Engineer: The target is the MBD domain of putative methyl-CpG-binding domain protein 12 from Arabidopsis thaliana. The site is a beta strand and its surrounding loops, and the design is an 80-residue minibinder.

Target sequence: TCDTWPSIPPIPTGWSRSVHIRSESTKFADVYYFPPSGERLRSSAEVQSFLDNHPEYVREGVNRSQFSFQIPKP

Starting binder: MKRGKKMPVTFKDEDGNEITDENLKVLQQMDEDEIITFAMLFAERGEDVDIEFKDGKADIKVKSKNAKKLLKDVIKEFLQ

Computed backbone of the complex, before any changes:
């Protein structure tokens, strides 16, 4: 069978993912992640910087591969 | 085929209140691909959409009165 890869990895427990789809172009969406502490993370680079400054999450097993800023295209 | 897991979906208005519309009852469980597809139908009609994924659930925020008016049309297209 032909399976499609999931577009979003499972979100770390206590975190949230926000997707904003803009009416001007459905090919562009803004993806954000929010840790339990509430910071808005807008890119993989921001996630890495955040994790570098918050080793407690890294010790819980949170890593950059759990975050994707792409959305599936139907 | 998508390998997505169905998740509970709630529709929220601009004030954060749940929208209780009879037409939405058929959309209370969707996978991520269905959720994104549904939201894109609003975008095609000129309305931005926010989706929040948390704790295995999704909230679709319908932020304008015009977007609420479009619900019947969007649902009809999504289900066809």
């Amino acid at each position: 069978t032909c399976d499609t890869w999931p577009s979003i990895p499972p979100i770390p427990t206590g975190w949230s993912r926000s997707v904003h789809i803009r009416s001007e172009s459905t090919k562009f969406a803004d993806v954000y992640y929010f840790p339990p502490s509430g910071e808005r993370l807008r890119s993989s680079a921001e996630v890495q910087s955040f994790l570098d400054n918050h080793p407690e999450y890294v010790r819980e097993g949170v890593n950059r591969s759990q975050f994707s800023f792409q959305i599936p295209k139907p | 085929m998508k390998r997505g897991k169905k998740m509970p979906v709630t529709f929220k208005d601009e004030d954060g209140n749940e929208i209780t519309d009879e037409n939405l009852k058929v959309l209370q469980q969707m996978d991520e691909d269905e959720i994104i597809t549904f939201a894109m139908l609003f975008a095609e009609r000129g309305e931005d959409v926010d989706i929040e994924f948390k704790d295995g659930k999704a909230d679709i925020k319908v932020k304008s009165k015009n977007a609420k008016k479009l619900l019947k049309d969007v649902i009809k297209e999504f289900l066809q």

How do they meet?

Analyst: The structures and every effect on binding are computed from a model's assessment of the interface, not measured. In the binder's second strand, Val49, Ile51 and Phe53 form backbone hydrogen bonds with target Ile21, Val19 and Arg17, respectively. The binder's first helix adds packing and a salt bridge from Glu32 to target Arg17.

Engineer: The first step changes binder glutamate 44 to glutamine and aspartate 48 to methionine. Glu44 has no lasting contact, while loop residue Asp48 rests on target His20 and hydrogen-bonds to target Ser23. What is the predicted consequence for engagement?

Analyst: Probably no change, so the start remains the current lead. Gln44 stays uninvolved, and Met48 lies against target Arg22. New packing may offset the lost hydrogen bonds.

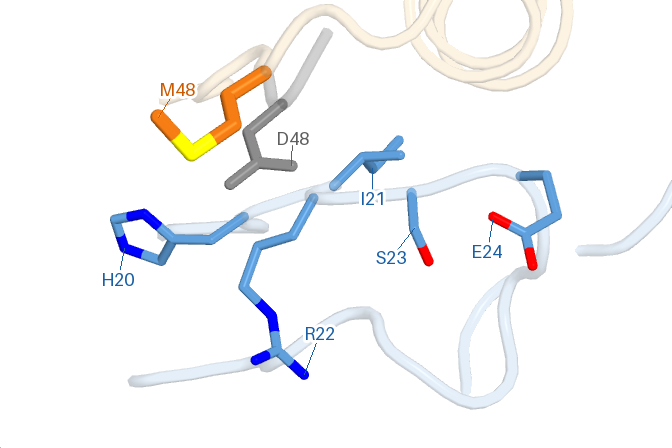
Aspartate 48 to methionine, with the old side chain gray, the new one orange, and target His20 through Glu24 blue. In every panel, a dashed line is a polar contact in that particular model; a bond that most other predictions lack is treated as absent in the text.

Engineer: Next are alanine 43 to leucine, valine 49 to glutamine and phenylalanine 53 to leucine. Ala43 grazes the target around Ile21, Val49 pairs with that residue, and Phe53 covers target Arg17 and Val19. What affinity change is expected?

Analyst: A predicted decrease, so all are dropped. Leu43 meets target Ile21 and Ser23, Gln49 adds a backbone hydrogen bond to target Arg22, and Leu53 contacts target Ile8 and Arg17. The binder shifts, losing Glu32's salt bridge and Asp50's hydrogen bond to target His20. That may be the cost, though no single substitution can be blamed.

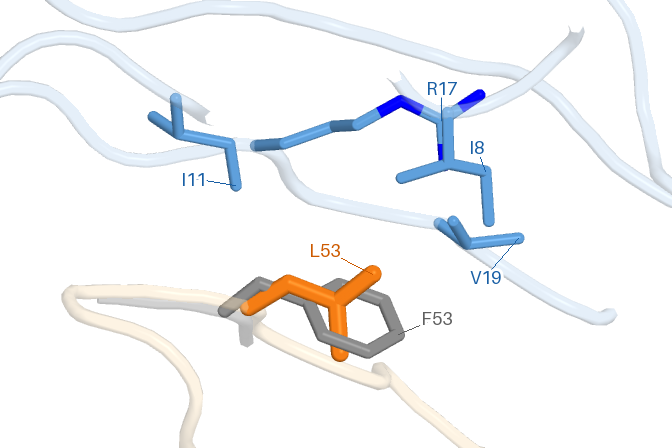
Phenylalanine 53 to leucine, with target Ile8, Ile11, Arg17 and Val19.

Engineer: Take lysine 2 to proline, glutamate 22 to aspartate and alanine 39 to glycine. Lys2 brushes target Trp5 and Ser7, Glu22 has no stable partner, and Ala39 skims target Ile21. Would the binder lose grip?

Analyst: No, its predicted grip holds, and the current lead stands. Pro2 and Asp22 make no lasting contact, and Gly39 still skims target Ile21. These side chains probably contribute little.

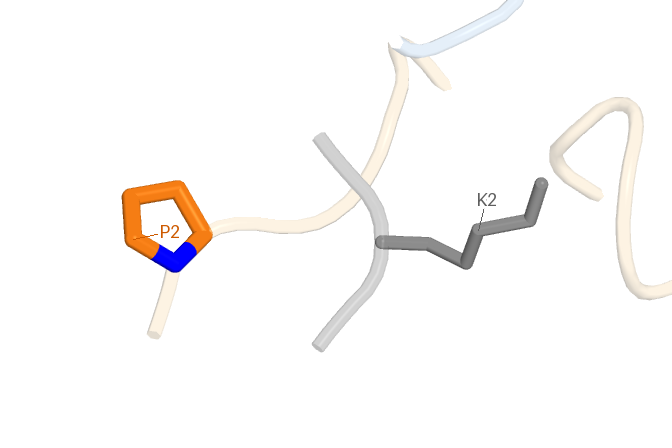
Lysine 2 to proline, with the old binder overlaid on the new pose and no target residue near enough to draw.

Engineer: Binder Asp50 leans on target His20 and hydrogen-bonds to it. Does aspartate 50 to asparagine make a weaker or stronger partner?

Analyst: Neither, by prediction, so it is not kept. Asn50 bonds to target Ser18 instead, and Glu32's salt bridge disappears. New polar contacts may compensate.

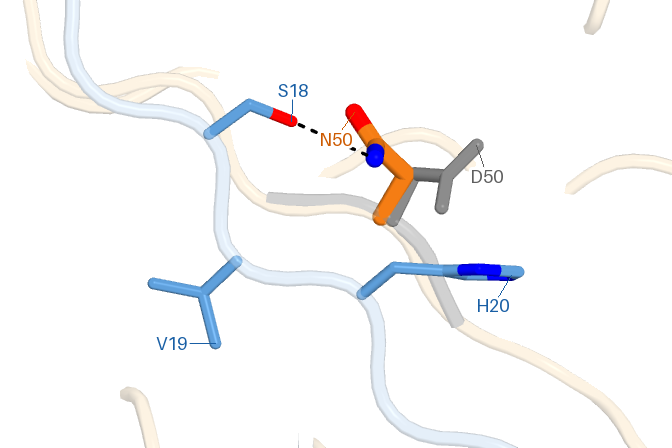
Aspartate 50 to asparagine, with target Ser18, Val19 and His20.

Engineer: Predict engagement for glutamate 32 to proline with glutamate 52 to aspartate. Besides its salt bridge, Glu32 contacts target Ile8 and Pro72, while Glu52 only grazes target Ser16 through Ser18.

Analyst: Probably unchanged, and neither is retained. Pro32 still meets target Ile8 but cannot form the bridge, and Asp52 hydrogen-bonds to target Ser18. The bridge seems dispensable here.

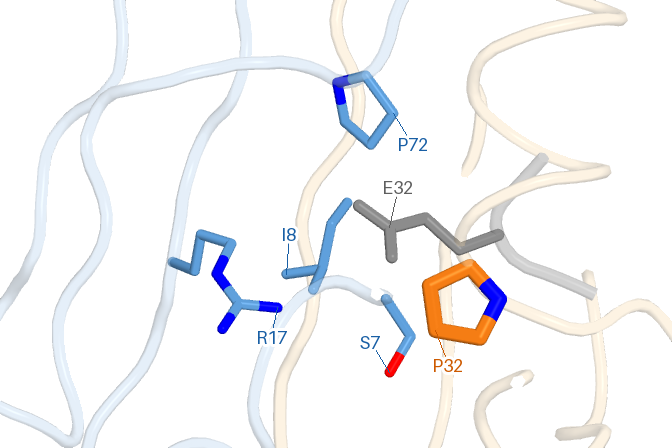
Glutamate 32 to proline, with target Ser7, Ile8, Arg17 and Pro72.

Engineer: Now aspartate 33 to glutamate and glutamate 52 to isoleucine. Asp33 just reaches target Pro72, and Glu52 skims the target strand. What should happen to affinity?

Analyst: A slight predicted increase, making this the current lead. Glu33 brushes target Pro72 through Pro74, and Ile52 rests on target Ser18. Glutamate's reach or isoleucine's preference for strands might help, but this step cannot separate them.

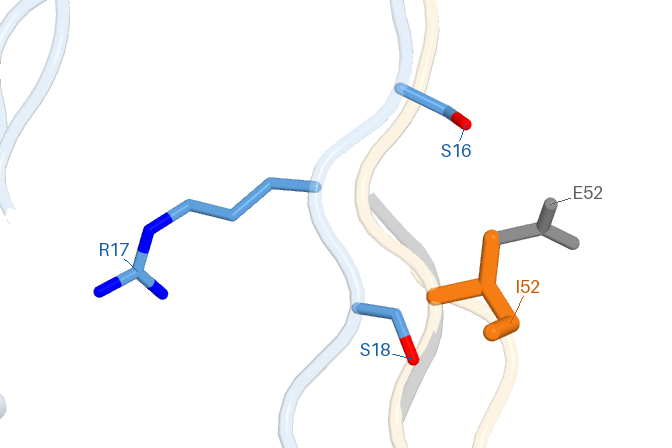
Glutamate 52 to isoleucine, with target Ser16, Arg17 and Ser18.

Engineer: Glu47, in a binder loop, lightly touches target Ser23. Would glutamate 47 to arginine loosen the grip?

Analyst: No, the modelled grip is about the same, so Glu47 stays. Arg47 touches that serine just as lightly, suggesting that the sign of the charge matters little.

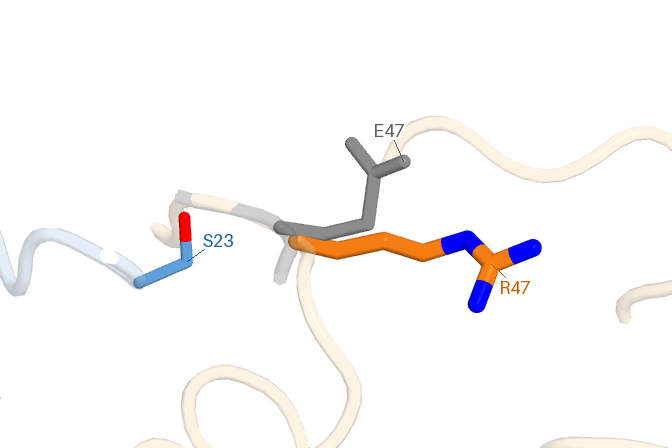
Glutamate 47 to arginine, with target Ser23.

Engineer: Near the binder's amino terminus, Arg3 grazes target Trp5. Is the arginine 3 to tyrosine variant weaker or stronger?

Analyst: Weaker, the prediction suggests, and it is discarded. Tyr3 brushes target Thr1 and Cys2, while binder Glu32 trades target Ile8 for Trp5. The harm may be indirect, since the tyrosine's own contacts explain little.

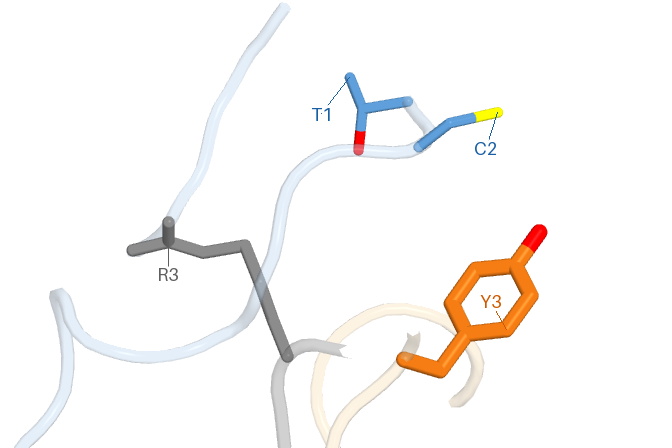
Arginine 3 to tyrosine, with the old binder overlaid on the new pose beside target Thr1 and Cys2.

Engineer: Consider aspartate 55 to tyrosine and lysine 63 to tyrosine. These loop residues scarcely reach target Gly14 and His20, respectively. What is the forecast for engagement?

Analyst: It is predicted to weaken, so both are dropped. Neither ring finds a steady partner, and binder Ile52 and Phe53 lose their packing against target Ser18 and Arg17. The added bulk may unsettle the strand.

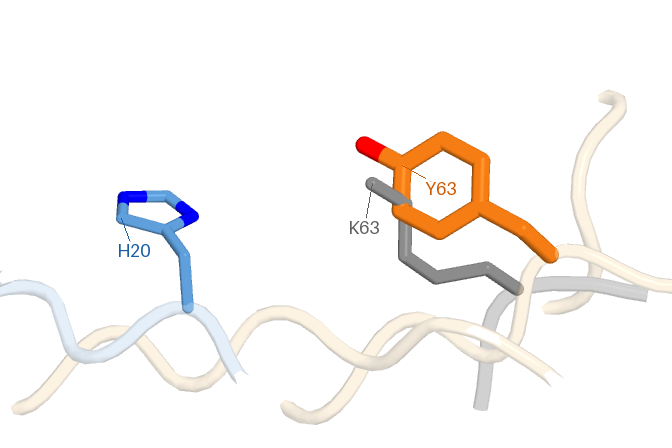
Lysine 63 to tyrosine, with target His20.

Engineer: What affinity change is expected from glutamate 33 to aspartate with arginine 45 to lysine? Both sit in the first helix, where Glu33 brushes target Pro72 through Pro74 and Arg45 has no lasting contact.

Analyst: A computed decrease, so the current lead stands. Asp33 grazes only target Pro72, and Lys45 stays uninvolved. This fits a benefit from greater reach at position 33, although the lysine could also be responsible.

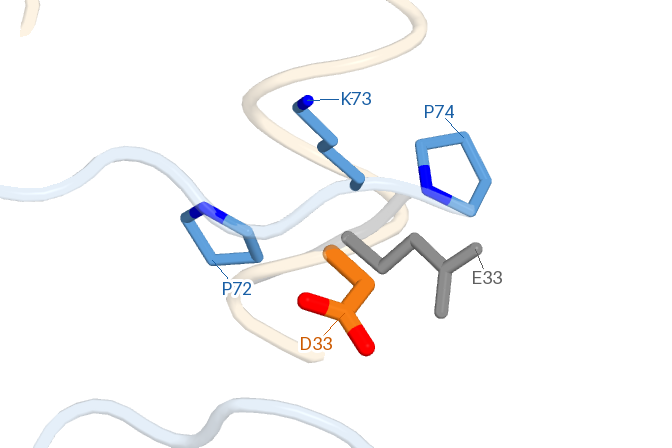
Glutamate 33 to aspartate, with target Pro72, Lys73 and Pro74.

Engineer: Next come alanine 39 to glycine, glutamate 47 to alanine and isoleucine 52 to glutamate. Ala39 skims target Ile21, Glu47 skims target Ser23, and Ile52 rests on target Ser18. Would grip suffer?

Analyst: No, it is predicted to stay level, and none carries forward. Gly39 and Ala47 keep those faint contacts, while Glu52 lies against target Ser16. The effects could be small or could cancel.

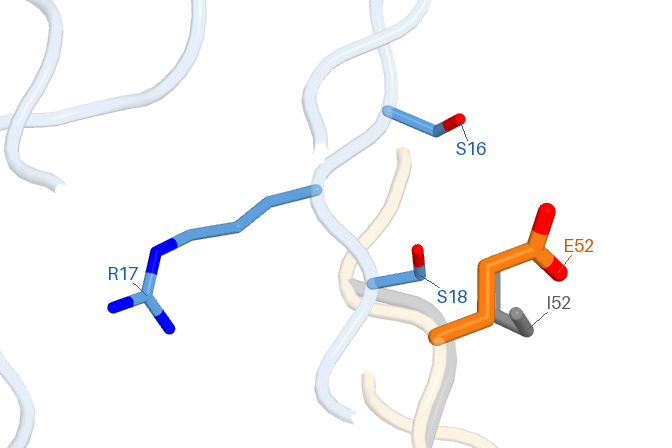
Isoleucine 52 to glutamate, with target Ser16, Arg17 and Ser18.

Engineer: Given Glu33's light touch on target Pro72 through Pro74, does glutamate 33 to tyrosine give a weaker or stronger partner?

Analyst: Apparently neither in the model, so Glu33 remains. Tyr33 packs against all three residues. Aromatic rings often suit proline, but the closer contact brings no evident advantage.

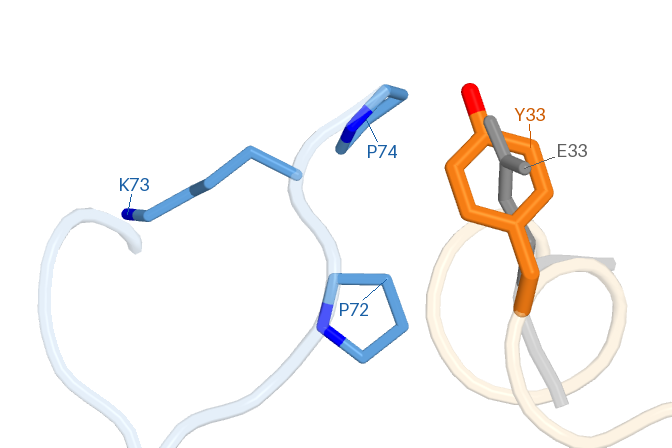
Glutamate 33 to tyrosine, with target Pro72, Lys73 and Pro74.

Engineer: Binder Ile51 pairs its backbone with target Val19. Predict the consequence of isoleucine 51 to valine.

Analyst: Probably no change in engagement, and Ile51 stays. Val51 preserves the pairing, though its two following neighbours lose some packing. Both side chains are beta-branched, which likely suits the strand.

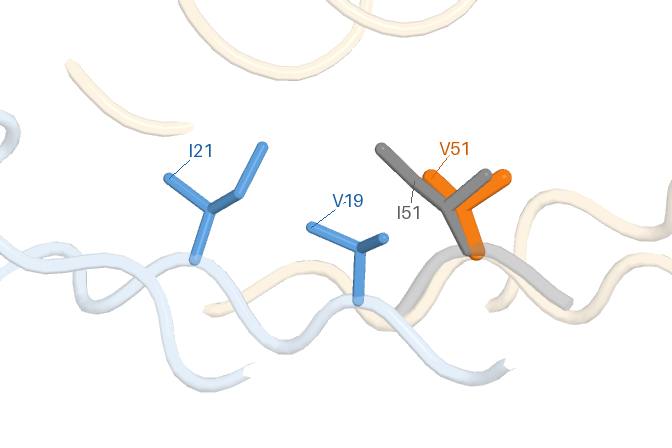
Isoleucine 51 to valine, with target Val19 and Ile21.

Engineer: Binder Ile52 sits against target Ser18. How should isoleucine 52 to aspartate change affinity?

Analyst: No change to speak of is predicted, so it is not adopted. Asp52 hydrogen-bonds to that serine, while binder Asp50 loses its bond to target His20. Position 52 seems to accept polar or nonpolar contact.

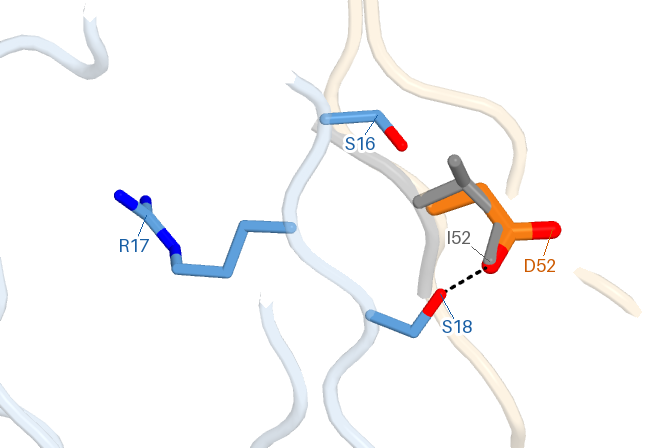
Isoleucine 52 to aspartate, with target Ser16, Arg17 and Ser18.

Engineer: Now take glutamate 47 to alanine alone, where Glu47 grazes target Ser23. Would the binder lose grip?

Analyst: No, its predicted grip tightens, and this becomes the current lead. Ala47 still only grazes the serine, but binder Ile36 and Ile51 gain packing against target Ile71 and Val19. Since arginine makes no difference, removing a long charged side chain may let the binder settle better. The two accompanying substitutions may mask this in the earlier combination.

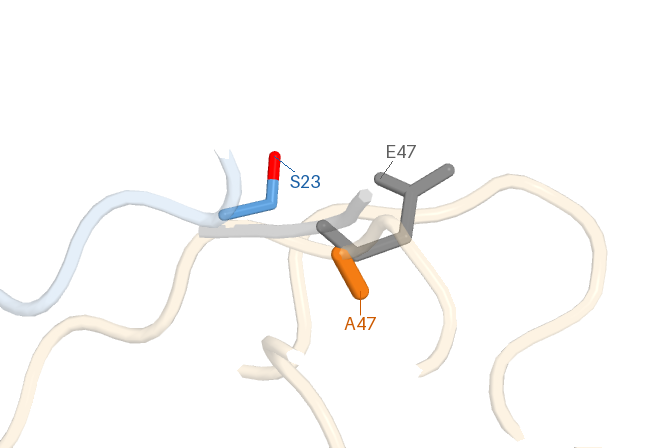
Glutamate 47 to alanine, with target Ser23.

Engineer: This step combines isoleucine 36 to threonine, threonine 37 to valine and glutamate 77 to aspartate. Ile36 contacts target Ile71, while neither Thr37 beside it nor Glu77 in the second helix has a steady partner. Weaker or stronger?

Analyst: Stronger, by prediction, so all three join the current lead. Thr36 and Val37 both meet target Pro72, and Asp77 stays uninvolved. Binder Glu33 now hydrogen-bonds to the backbone of target Ile8, and binder Met40 moves from target Ile21 to Ile71. Compact side chains may fit the helix around the proline, though no substitution is isolated.

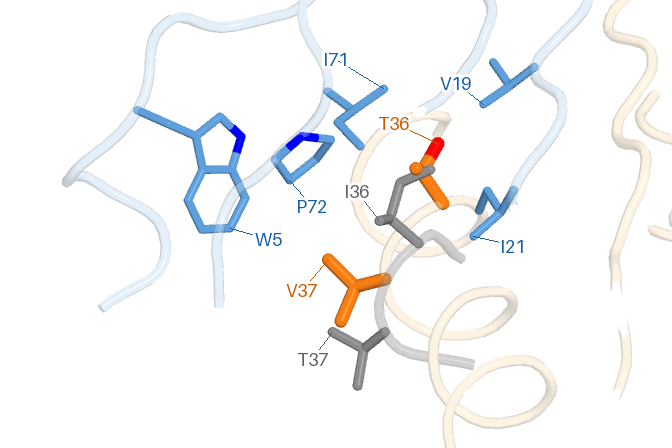
Isoleucine 36 to threonine and threonine 37 to valine, with target Trp5, Val19, Ile21, Ile71 and Pro72.

Engineer: Predict engagement for arginine 3 to proline with aspartate 50 to isoleucine. Arg3 now brushes target Ser7, and Asp50 hydrogen-bonds to target His20.

Analyst: Probably weaker in the model, so neither is kept. Pro3 has no lasting contact, and Ile50 rests on the histidine without a hydrogen bond. Binder Glu32 also loses its salt bridge. Since asparagine is tolerated, position 50 may need polarity, but the proline could contribute too.

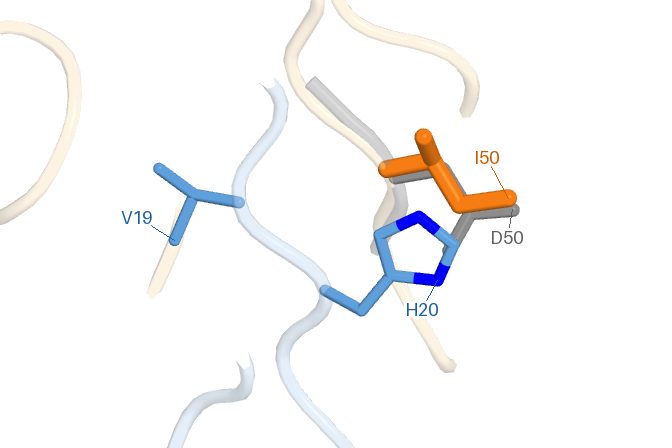
Aspartate 50 to isoleucine, with target Val19 and His20.

Engineer: With Arg3 again just reaching target Ser7, what affinity change is expected from arginine 3 to leucine?

Analyst: Essentially none is predicted, and the current lead stays. Leu3 finds no stable partner, while binder Lys2 picks up target Ser7. That may offset polar contacts lost by binder Glu32 and Glu33.

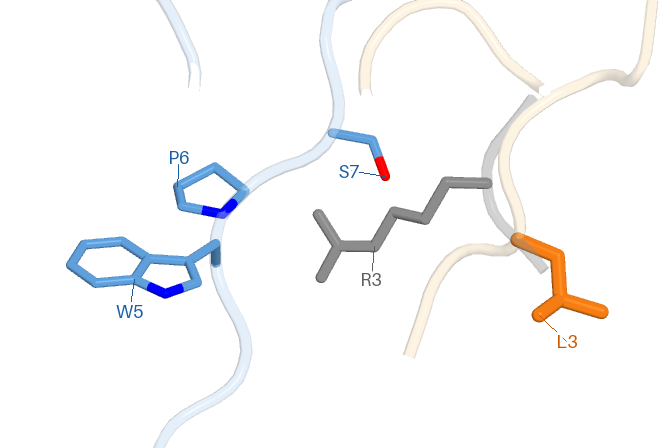
Arginine 3 to leucine, with target Trp5, Pro6 and Ser7.

Engineer: Which design comes out best overall?

Analyst: The one carrying aspartate 33 to glutamate, isoleucine 36 to threonine, threonine 37 to valine, glutamate 47 to alanine, glutamate 52 to isoleucine and glutamate 77 to aspartate. It is predicted to be far better than the start, with a confidently modelled interface.

Final binder: MKRGKKMPVTFKDEDGNEITDENLKVLQQMDEEEITVFAMLFAERGADVDIIFKDGKADIKVKSKNAKKLLKDVIKDFLQ

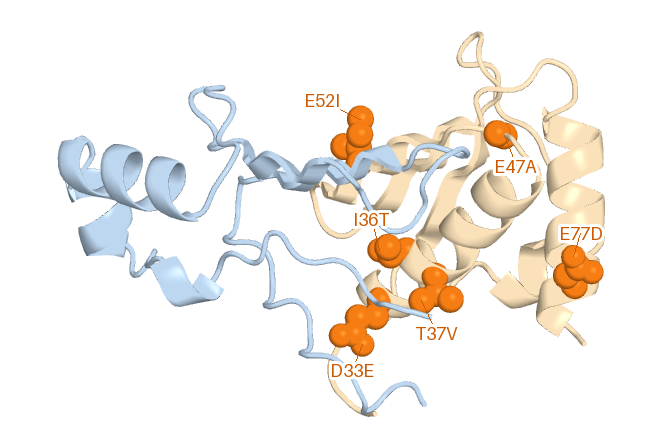
The whole final complex, with the target pale blue, the binder pale orange, and side chains that differ from the start as orange spheres.

Engineer: What does this target want from a binder?

Analyst: The predictions favor a strand whose positions 49, 51 and 53 pair with target Ile21, Val19 and Arg17. Isoleucine or valine serves at 51. Val49 and Phe53 seem worth keeping, though they are only changed as part of a group. Polar side chains appear to suit position 50, beside target His20. Asp48 bonds to target Ser23 but seems replaceable, position 52 is permissive, and small alanine is favored at 47.

On the helix, they favor compact Thr36 and Val37 together against target Pro72, Met40 against target Ile71, and possibly something longer than aspartate at 33. Binder Glu32 bridges to target Arg17, although some variants lose that bridge without penalty.

They disfavor tyrosine at binder position 3, tyrosines at 55 and 63 together, isoleucine at 50 combined with proline at 3, and the joint changes at 43, 49 and 53 that shift the binder on the target.